# Substitutions in a minibinder against DinB from Bacillales

The surface that this binder covered on damage-inducible protein DinB, from Bacillales, was made of helices and neighbouring loops. It combined a group of histidines, a stretch of small and hydrophobic side chains, and a few charged residues.

Target sequence: MYSSIAEFIEDWNQEAVSTQNVLDALTNDSLQQEVSSDDRTLGRIAWHIVTSTPGMLSEFGINVPQVENADYVPQSAKEIAGIFRRVSTDTGHAVKEQWTDAALKEEVNVFGRTMTKGTTLTLLVKHIIHHRGQMTVLMRQAGVRVPGIYGPAREEWVQIGMEAPSI

Starting binder, 68 residues with three helices: MSEELRREYEKIRDEILAEIHARHGISKEYHRERIDRGIQAAYDAGIPPSPELKEAVKAAYKAELFFN

Backbone model:
């Protein structure tokens, strides 16, 4: 739970960069990767991150541009990643402009639940982290490069002069 | 299901769709089937159409739409 807007912005900027890096590594062919035909594809999960971010903010009471044609998953990996670049920038800007540190203790009714505005920002970040984790597994199954998050990926250890861990 | 009862459920569905479209710009047609399933479950459970049902279905659908 954030105690200040500045604390949220610092965390958001870090998580948005990591998420952008993952989205930038997608290929058009990888978007079709799935666990099963009954489950979301990699492209559908990536698009959900992009579209749900402004959707959740609107439900929290933050006015932010929504994604056009949100019902239809783009077939272009570059388009998905490009739209998130705009979404992530809009998110930081909107929260900083519209909410204050004092507002973080205020309660809102979101999805039939009462929570503080500070908690809603935690929920926003946790939701992206959750789905980004789903993406990295599917990206490995698709044979796509997975960039490091919170530490080097398997392929990146060589760049720092070390062998990748065996586990 | 009586015609009158069906019309009451359809009114709830259409109100939810209109509110979601107005707020989020999301297509009414894409989401109709999802909301219809929630309303059908309420009918099967013997839950009558009401403002309380509308708010419960709307809240559940929004949570599914944005969290899941």
């Amino acid at each position: 739970m954030y105690s200040s807007i500045a604390e949220f912005i610092e965390d958001w900027n870090q998580e948005a960069v990591s998420t952008q890096n993952v989205l930038d590594a997608l290929t058009n062919d990888s978007l079709q990767q799935e666990v099963s035909s009954d489950d979301r594809t990699l492209g559908r999960i990536a698009w959900h991150i992009v579209t749900s971010t402004p959707g959740m903010l609107s439900e929290f009471g933050i006015n932010v541009p929504q994604v056009e044609n949100a019902d239809y998953v783009p077939q272009s990996a570059k388009e998905i990643a490009g739209i998130f670049r705009r979404v992530s920038t809009d998110t930081g800007h909107a929260v900083k402009e519209q909410w204050t540190d004092a507002a973080l203790k205020e309660e809102v009714n979101v999805f039939g639940r009462t929570m503080t505005k500070g908690t809603t920002l935690t929920l926003l970040v946790k939701h992206i982290i959750h789905h980004r984790g789903q993406m990295t597994v599917l990206m490995r199954q698709a044979g796509v490069r997975v960039p490091g998050i919170y530490g080097p990926a398997r392929e990146e250890w060589v760049q720092i002069g070390m062998e990748a861990p065996s586990i | 299901m009586s015609e009158e009862l069906r019309r009451e459920y359809e009114k709830i569905r259409d109100e939810i769709l209109a509110e979601i479209h107005a707020r989020h710009g999301i297509s009414k047609e894409y989401h109709r089937e999802r909301i219809d399933r929630g309303i059908q479950a309420a009918y099967d459970a013997g839950i009558p159409p009401s403002p309380e049902l509308k708010e419960a279905v709307k809240a559940a659908y929004k949570a599914e739409l944005f969290f899941n």

Each trial was compared with the parent, meaning the best design up to that point. All structures and binding outcomes here were computed predictions, and none was measured in an experiment.

## Trial 1: R23E/F67W

R23E/F67W ranked about level with the starting design, which stayed the parent. The substitutions reversed a charge in binder helix 1 and enlarged an aromatic ring at the end of helix 3. Neither design could be placed reliably on the target, so there were no contacts to compare.

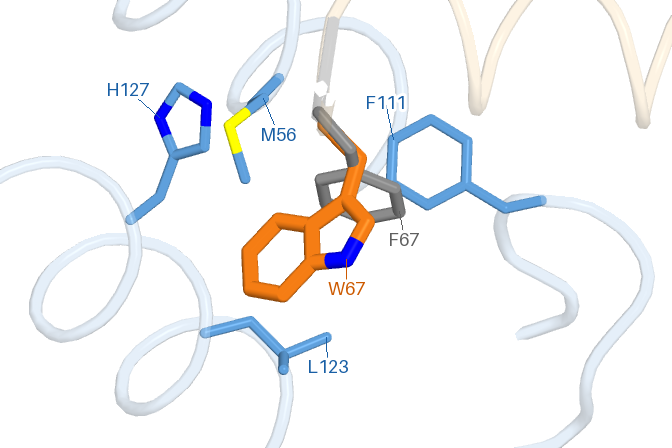
F67W near target M56, F111, L123 and H127, with the old side chain in gray, the new one in orange and target residues in blue. These views use one predicted model apiece and draw its polar contacts as dashes; only those that persist from model to model count as bonds in the text.

## Trial 2: S27R/K62N

With S27R/K62N, predicted affinity was lower. The pair added a positive charge to the loop after binder helix 1 and removed one from helix 3. The binding mode remained uncertain, leaving the drop unexplained.

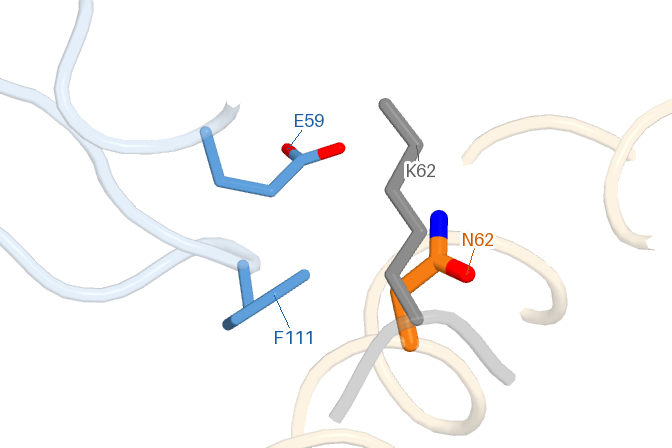
K62N beside target E59 and F111.

## Trial 3: H24Y

H24Y ranked far higher and became the parent. The binder now had a well-defined placement, in which Y24 on helix 1 hydrogen-bonded to target S58 and E59 and lay against both of them and Q66. Tyrosine reaches farther than histidine, and its hydroxyl can donate to a carboxylate while its ring covers the nearby surface. That combination probably anchored the helix.

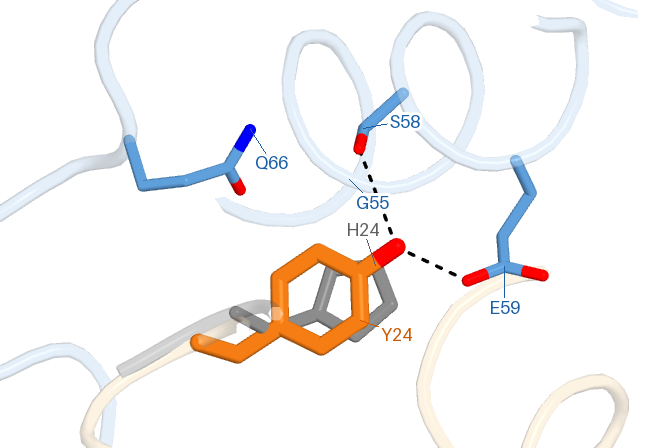
H24Y among target G55, S58, E59 and Q66.

## Trial 4: K62E/A63G

K62E/A63G lowered predicted affinity sharply. In the parent, both of these helix 3 residues touched target F111, and K62 formed a salt bridge with target E59. The variant had no reliable placement. Glutamate may have repelled E59, while glycine removed a packing methyl and may have loosened the helix, but the two effects were not separated.

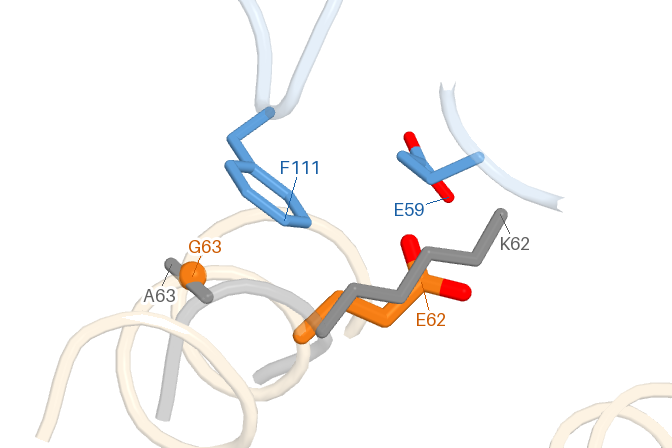
K62E/A63G with target E59 and F111.

## Trial 5: Y24Q/K28E

Y24Q/K28E ranked far below the parent, and its position on the target became uncertain. Binder K28, in the loop, had made no consistent contact, whereas Y24 had engaged target S58, E59 and Q66. Losing the tyrosine's ring and reach was the likelier cause, though the charge reversal could have contributed.

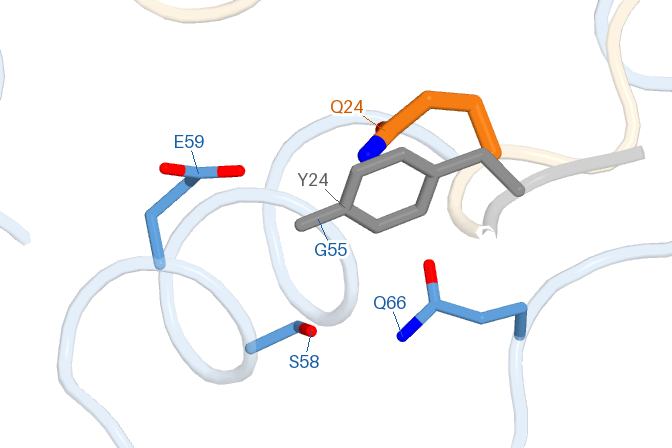
Y24Q next to target G55, S58, E59 and Q66.

## Trial 6: K62Q/F66N

Predicted affinity was far lower for K62Q/F66N. In the parent, F66 on helix 3 rested against target S52, G55, E59 and F111, while its backbone hydrogen-bonded to target H48 and H127. The variant gave up that ring along with the charge that paired K62 with E59, and no longer settled in a defined position. Either loss could have mattered.

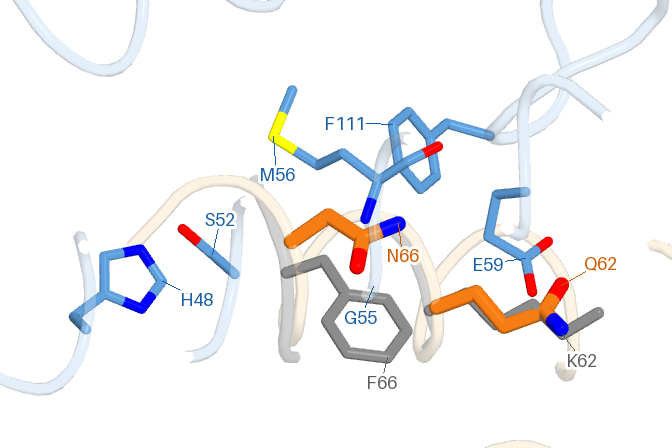
K62Q/F66N laid onto the parent's pose, with target H48, S52, G55, M56, E59 and F111.

## Trial 7: I26V/K62L

I26V/K62L ranked higher, and both substitutions were carried forward. In the binder loop, V26 touched target D71 just as isoleucine had. L62 could not form the salt bridge, but still lay against target E59 and F111. The charge at 62 was therefore dispensable here. A nonpolar side chain may have suited the F111 ring better, although the gain belonged to the pair.

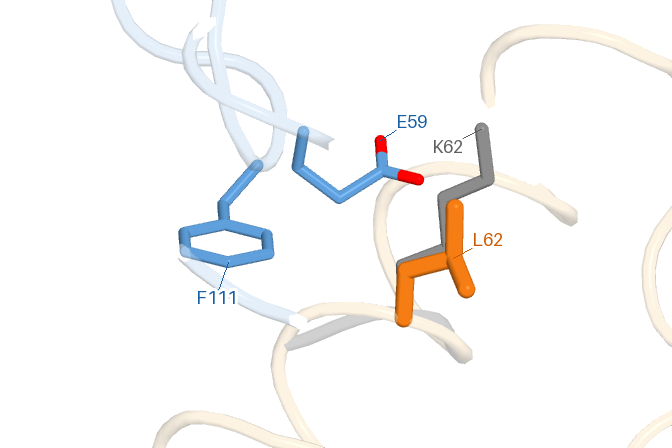
K62L alongside target E59 and F111.

## Trial 8: L65H/F66L

L65H/F66L ranked lower than the new parent. Binder position 65 only grazed target H48 with either side chain. L66 kept the backbone bonds to target H48 and H127 and the contact with G55, but lost S52 and E59. Elsewhere, binder F67 gained a contact with target F60, and Y24 lost its hydrogen bond to target S58. Leucine seemed to cover the site less well than the ring.

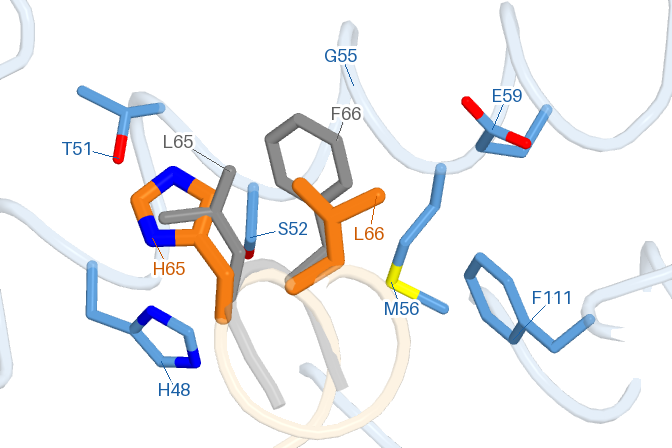
L65H/F66L near target H48, S52, G55, M56, E59 and F111.

## Trial 9: Y30H

Y30H left predicted affinity essentially unchanged and was not kept. Y30, on binder helix 2, had touched target D71. Histidine preserved that contact and added packing and a hydrogen bond with target Y72. The extra bond brought no clear benefit, perhaps because it only replaced bonds to water.

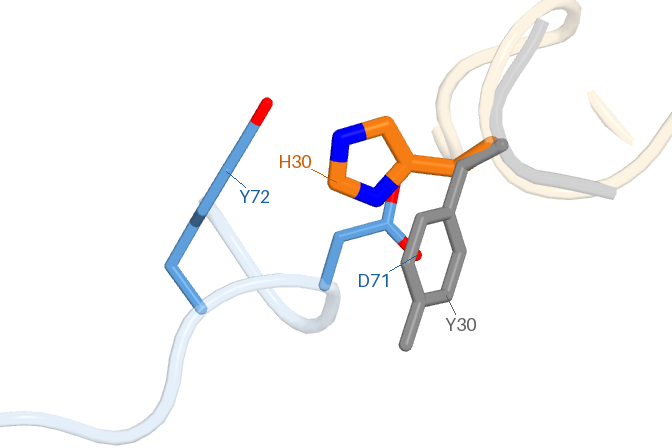
Y30H beside target D71 and Y72.

## Trial 10: A59H/F67D

A59H/F67D ranked far lower and could not be docked with confidence. On the parent's helix 3, A59 touched target F111, while F67 lay against target M56, L123 and H127 and bonded to H127 through its backbone. Aspartate would have put a charge on a largely hydrophobic patch, and histidine may have crowded F111. Both were plausible causes.

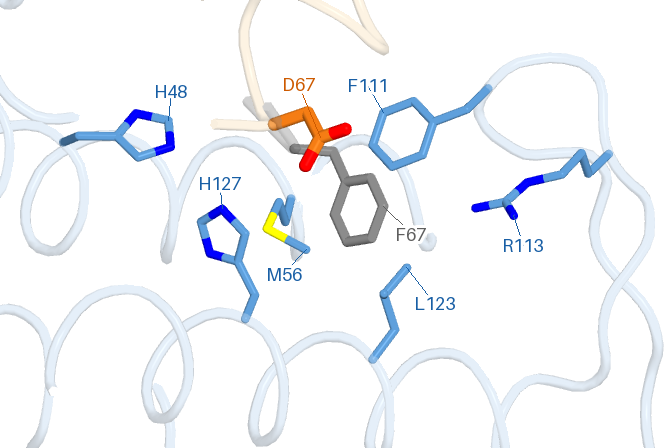
F67D with target H48, M56, F111, R113, L123 and H127.

## Trial 11: F66E

F66E alone caused a large fall in predicted affinity. The ring had covered target S52, G55 and E59, and with glutamate no dependable binding mode remained. Because G55 has no side chain, it leaves room for a flat ring to approach the target helix. A carboxylate there would probably be costly to bury, especially near E59.

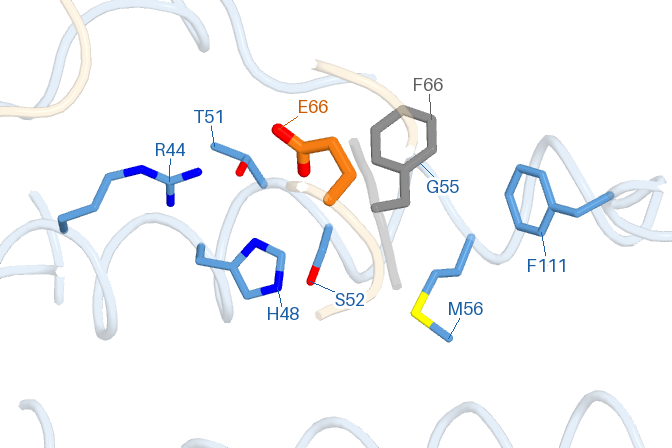
F66E among target H48, T51, S52, G55, M56 and F111.

## Trial 12: A63I/F66T

A63I/F66T also ranked far lower, with no clear placement on the target. Threonine was probably too small to replace the F66 ring over target S52, G55 and E59, and isoleucine may have been too bulky where A63 met target F111. Both new residues are also branched at the beta carbon, which could have strained helix 3.

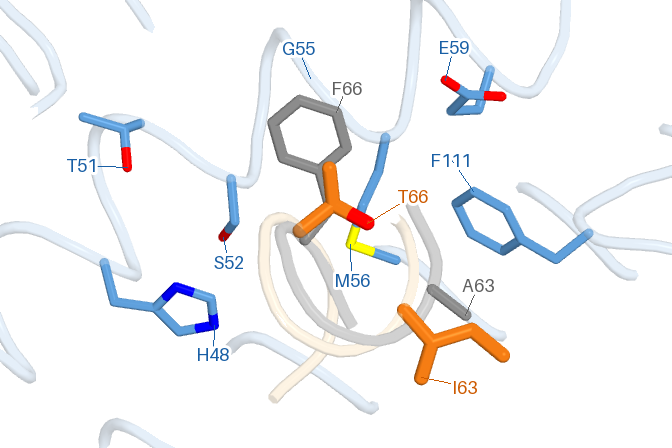
A63I/F66T near target H48, S52, G55, M56, E59 and F111.

## Trial 13: Y24L/N68Q

For Y24L/N68Q, predicted affinity dropped steeply and the interface became uncertain. In this parent, Y24 hydrogen-bonded to target S58, E59 and the backbone of G55, which a leucine side chain cannot do. The binder's terminal N68 had reached target R40 through its backbone, which glutamine shares. That made Y24L the stronger suspect, without isolating it.

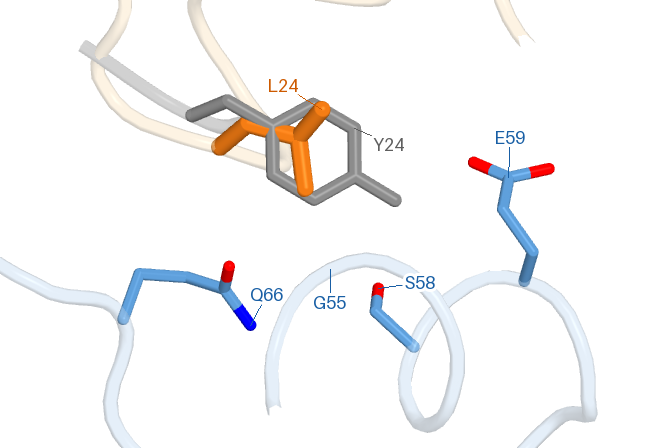
Y24L beside target G55, S58, E59 and Q66.

## Trial 14: F66L

On its own, F66L ranked lower. The backbone bonds to target H48 and H127 survived, and the side chain still touched G55, but it traded S52 and E59 for M56 and F111. As in trial 8, binder F67 picked up target F60 and Y24 lost its bond to target S58. Leucine thus carried a cost without L65H, suggesting that shape mattered here as well as hydrophobicity.

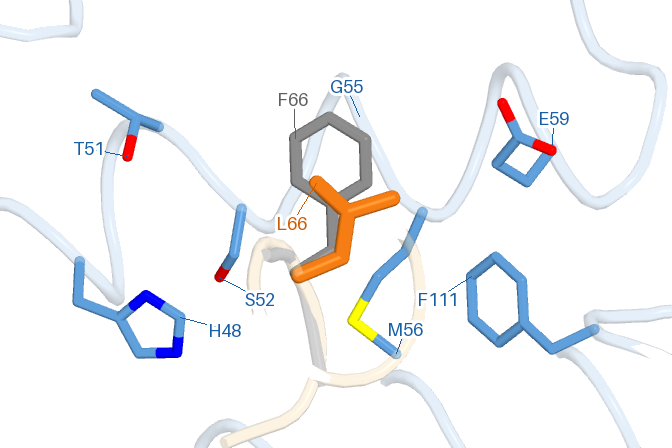
F66L with target H48, S52, G55, M56, E59 and F111.

## Trial 15: L62M/F67L

L62M/F67L raised predicted affinity and became the parent. M62 kept the contacts with target E59 and F111. L67 still met target M56 and L123 and held the backbone bond to H127, but its side chain now touched F111 in place of H127. The gain came despite binder Y24 losing its hydrogen bond to target S58. The two new side chains may have fitted around F111 more comfortably.

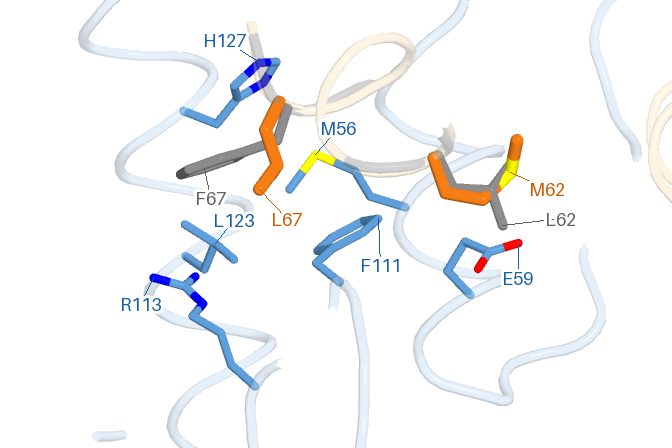
L62M/F67L among target M56, E59, F111, R113, L123 and H127.

## Trial 16: V26I/L67I

V26I/L67I ranked higher again and was carried forward. The restored I26 still touched target D71, while I67 kept target F111 and the backbone bond to H127 but gave up M56 and L123. Elsewhere, binder Y24 gained packing against target G55, and K28 gained packing and a backbone hydrogen bond with D71 as Y30 lost contact there. A better-seated loop may explain the gain, but neither substitution was tested alone.

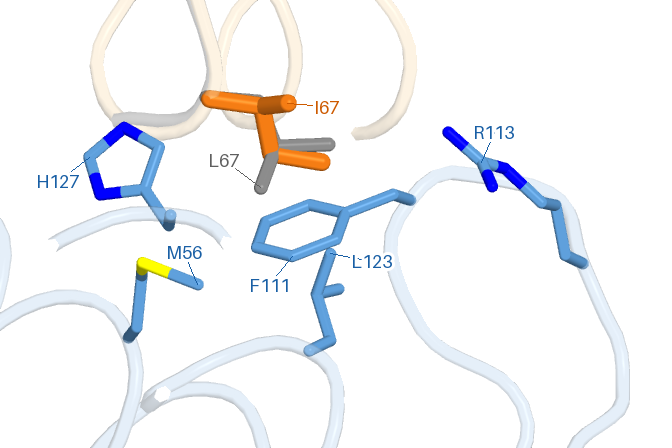
L67I next to target M56, F111, R113, L123 and H127.

## Trial 17: H31V/I67L

With H31V/I67L, the design ranked lower. H31, on binder helix 2, had hydrogen-bonded to target D71, and valine made no lasting contact. L67 regained target M56 and L123. Binder K28 lost its hold on target D71 and Y72, although S27 gained a hydrogen bond to D71 and Y30 touched it again. The loss could have come from the missing histidine, the return to leucine, or both.

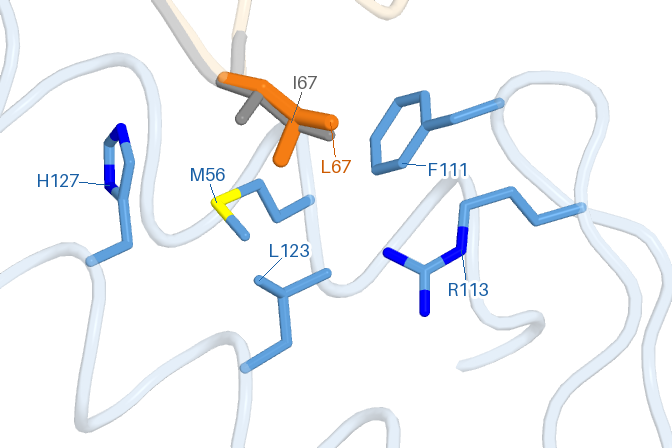
I67L near target M56, F111, R113, L123 and H127.

## Trial 18: K28Y/F66Y

K28Y/F66Y gave far lower predicted affinity. Y28 kept none of the lysine's contacts with target D71 and Y72. Y66 retained its backbone bonds and still covered target S52, G55 and M56, but lost E59 and F111. Binder I26 also left D71, and Y24 lost its bond to the G55 backbone. The loop change may have weakened the grip on D71, and the added hydroxyl at 66 may have displaced the ring.

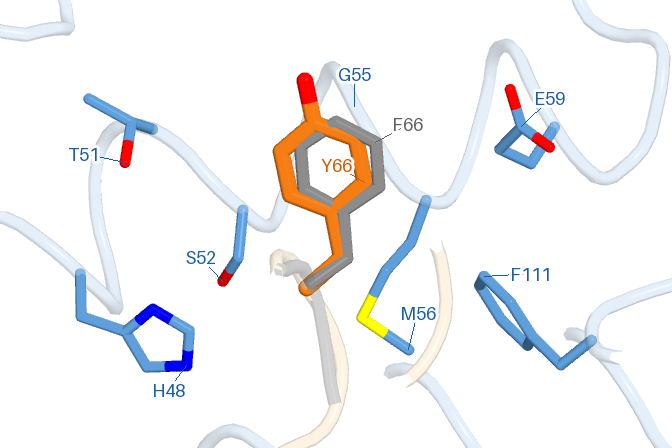
F66Y beside target H48, S52, G55, M56, E59 and F111.

## Trial 19: F66L/I67M

F66L/I67M ranked far below the parent. Both positions kept their backbone hydrogen bonds, L66 lost only target E59, and M67 added target M56, L123 and H127 to its contact with F111. The contacts did not explain so large a drop, though its direction agreed with the earlier F66L trials.

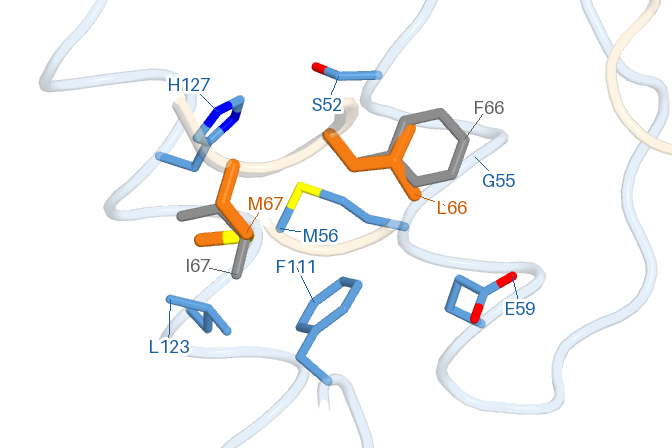
F66L/I67M with target S52, G55, M56, E59, F111, L123 and H127.

## The final design

The best design came from trial 16. It differed from the start by H24Y/K62M/F67I, ranked far higher, and had a confidently predicted interface.

Final sequence: MSEELRREYEKIRDEILAEIHARYGISKEYHRERIDRGIQAAYDAGIPPSPELKEAVKAAYMAELFIN

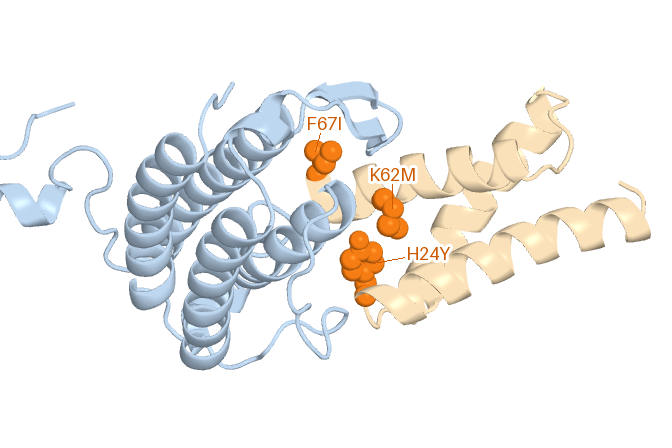
The final complex, with the target in pale blue, the binder in pale orange and the side chains that differ from the start as orange spheres.

## What this target wants from a binder

The predictions favored two aromatic anchors on the target helix bearing G55 and E59. Tyrosine at binder position 24 supplied both packing and hydrogen bonds, with neighbouring R23 forming a salt bridge to E59. Phenylalanine at 66 covered target S52, G55, M56, E59 and F111, and every variant that replaced it ranked lower.

Around target F111, the favored side chains were nonpolar: alanine at binder positions 59 and 63, methionine at 62 and isoleucine at 67, though these preferences rested on paired substitutions. The backbone of binder residues 66 to 68 supplied hydrogen bonds to target R40, H48 and H127. Binder residues 26 to 28 and the hydrogen-bonding H31 held the target loop at D71.

The predictions argued against glutamate or leucine at 66, each tested alone. Less directly, they disfavored polar residues at 66, acids at 62 or 67, glutamine or leucine at 24, and substitutions that pulled K28 or H31 away from D71. They did not consistently reward extra contacts, so the fit of each side chain appeared to matter more than how many target residues it touched.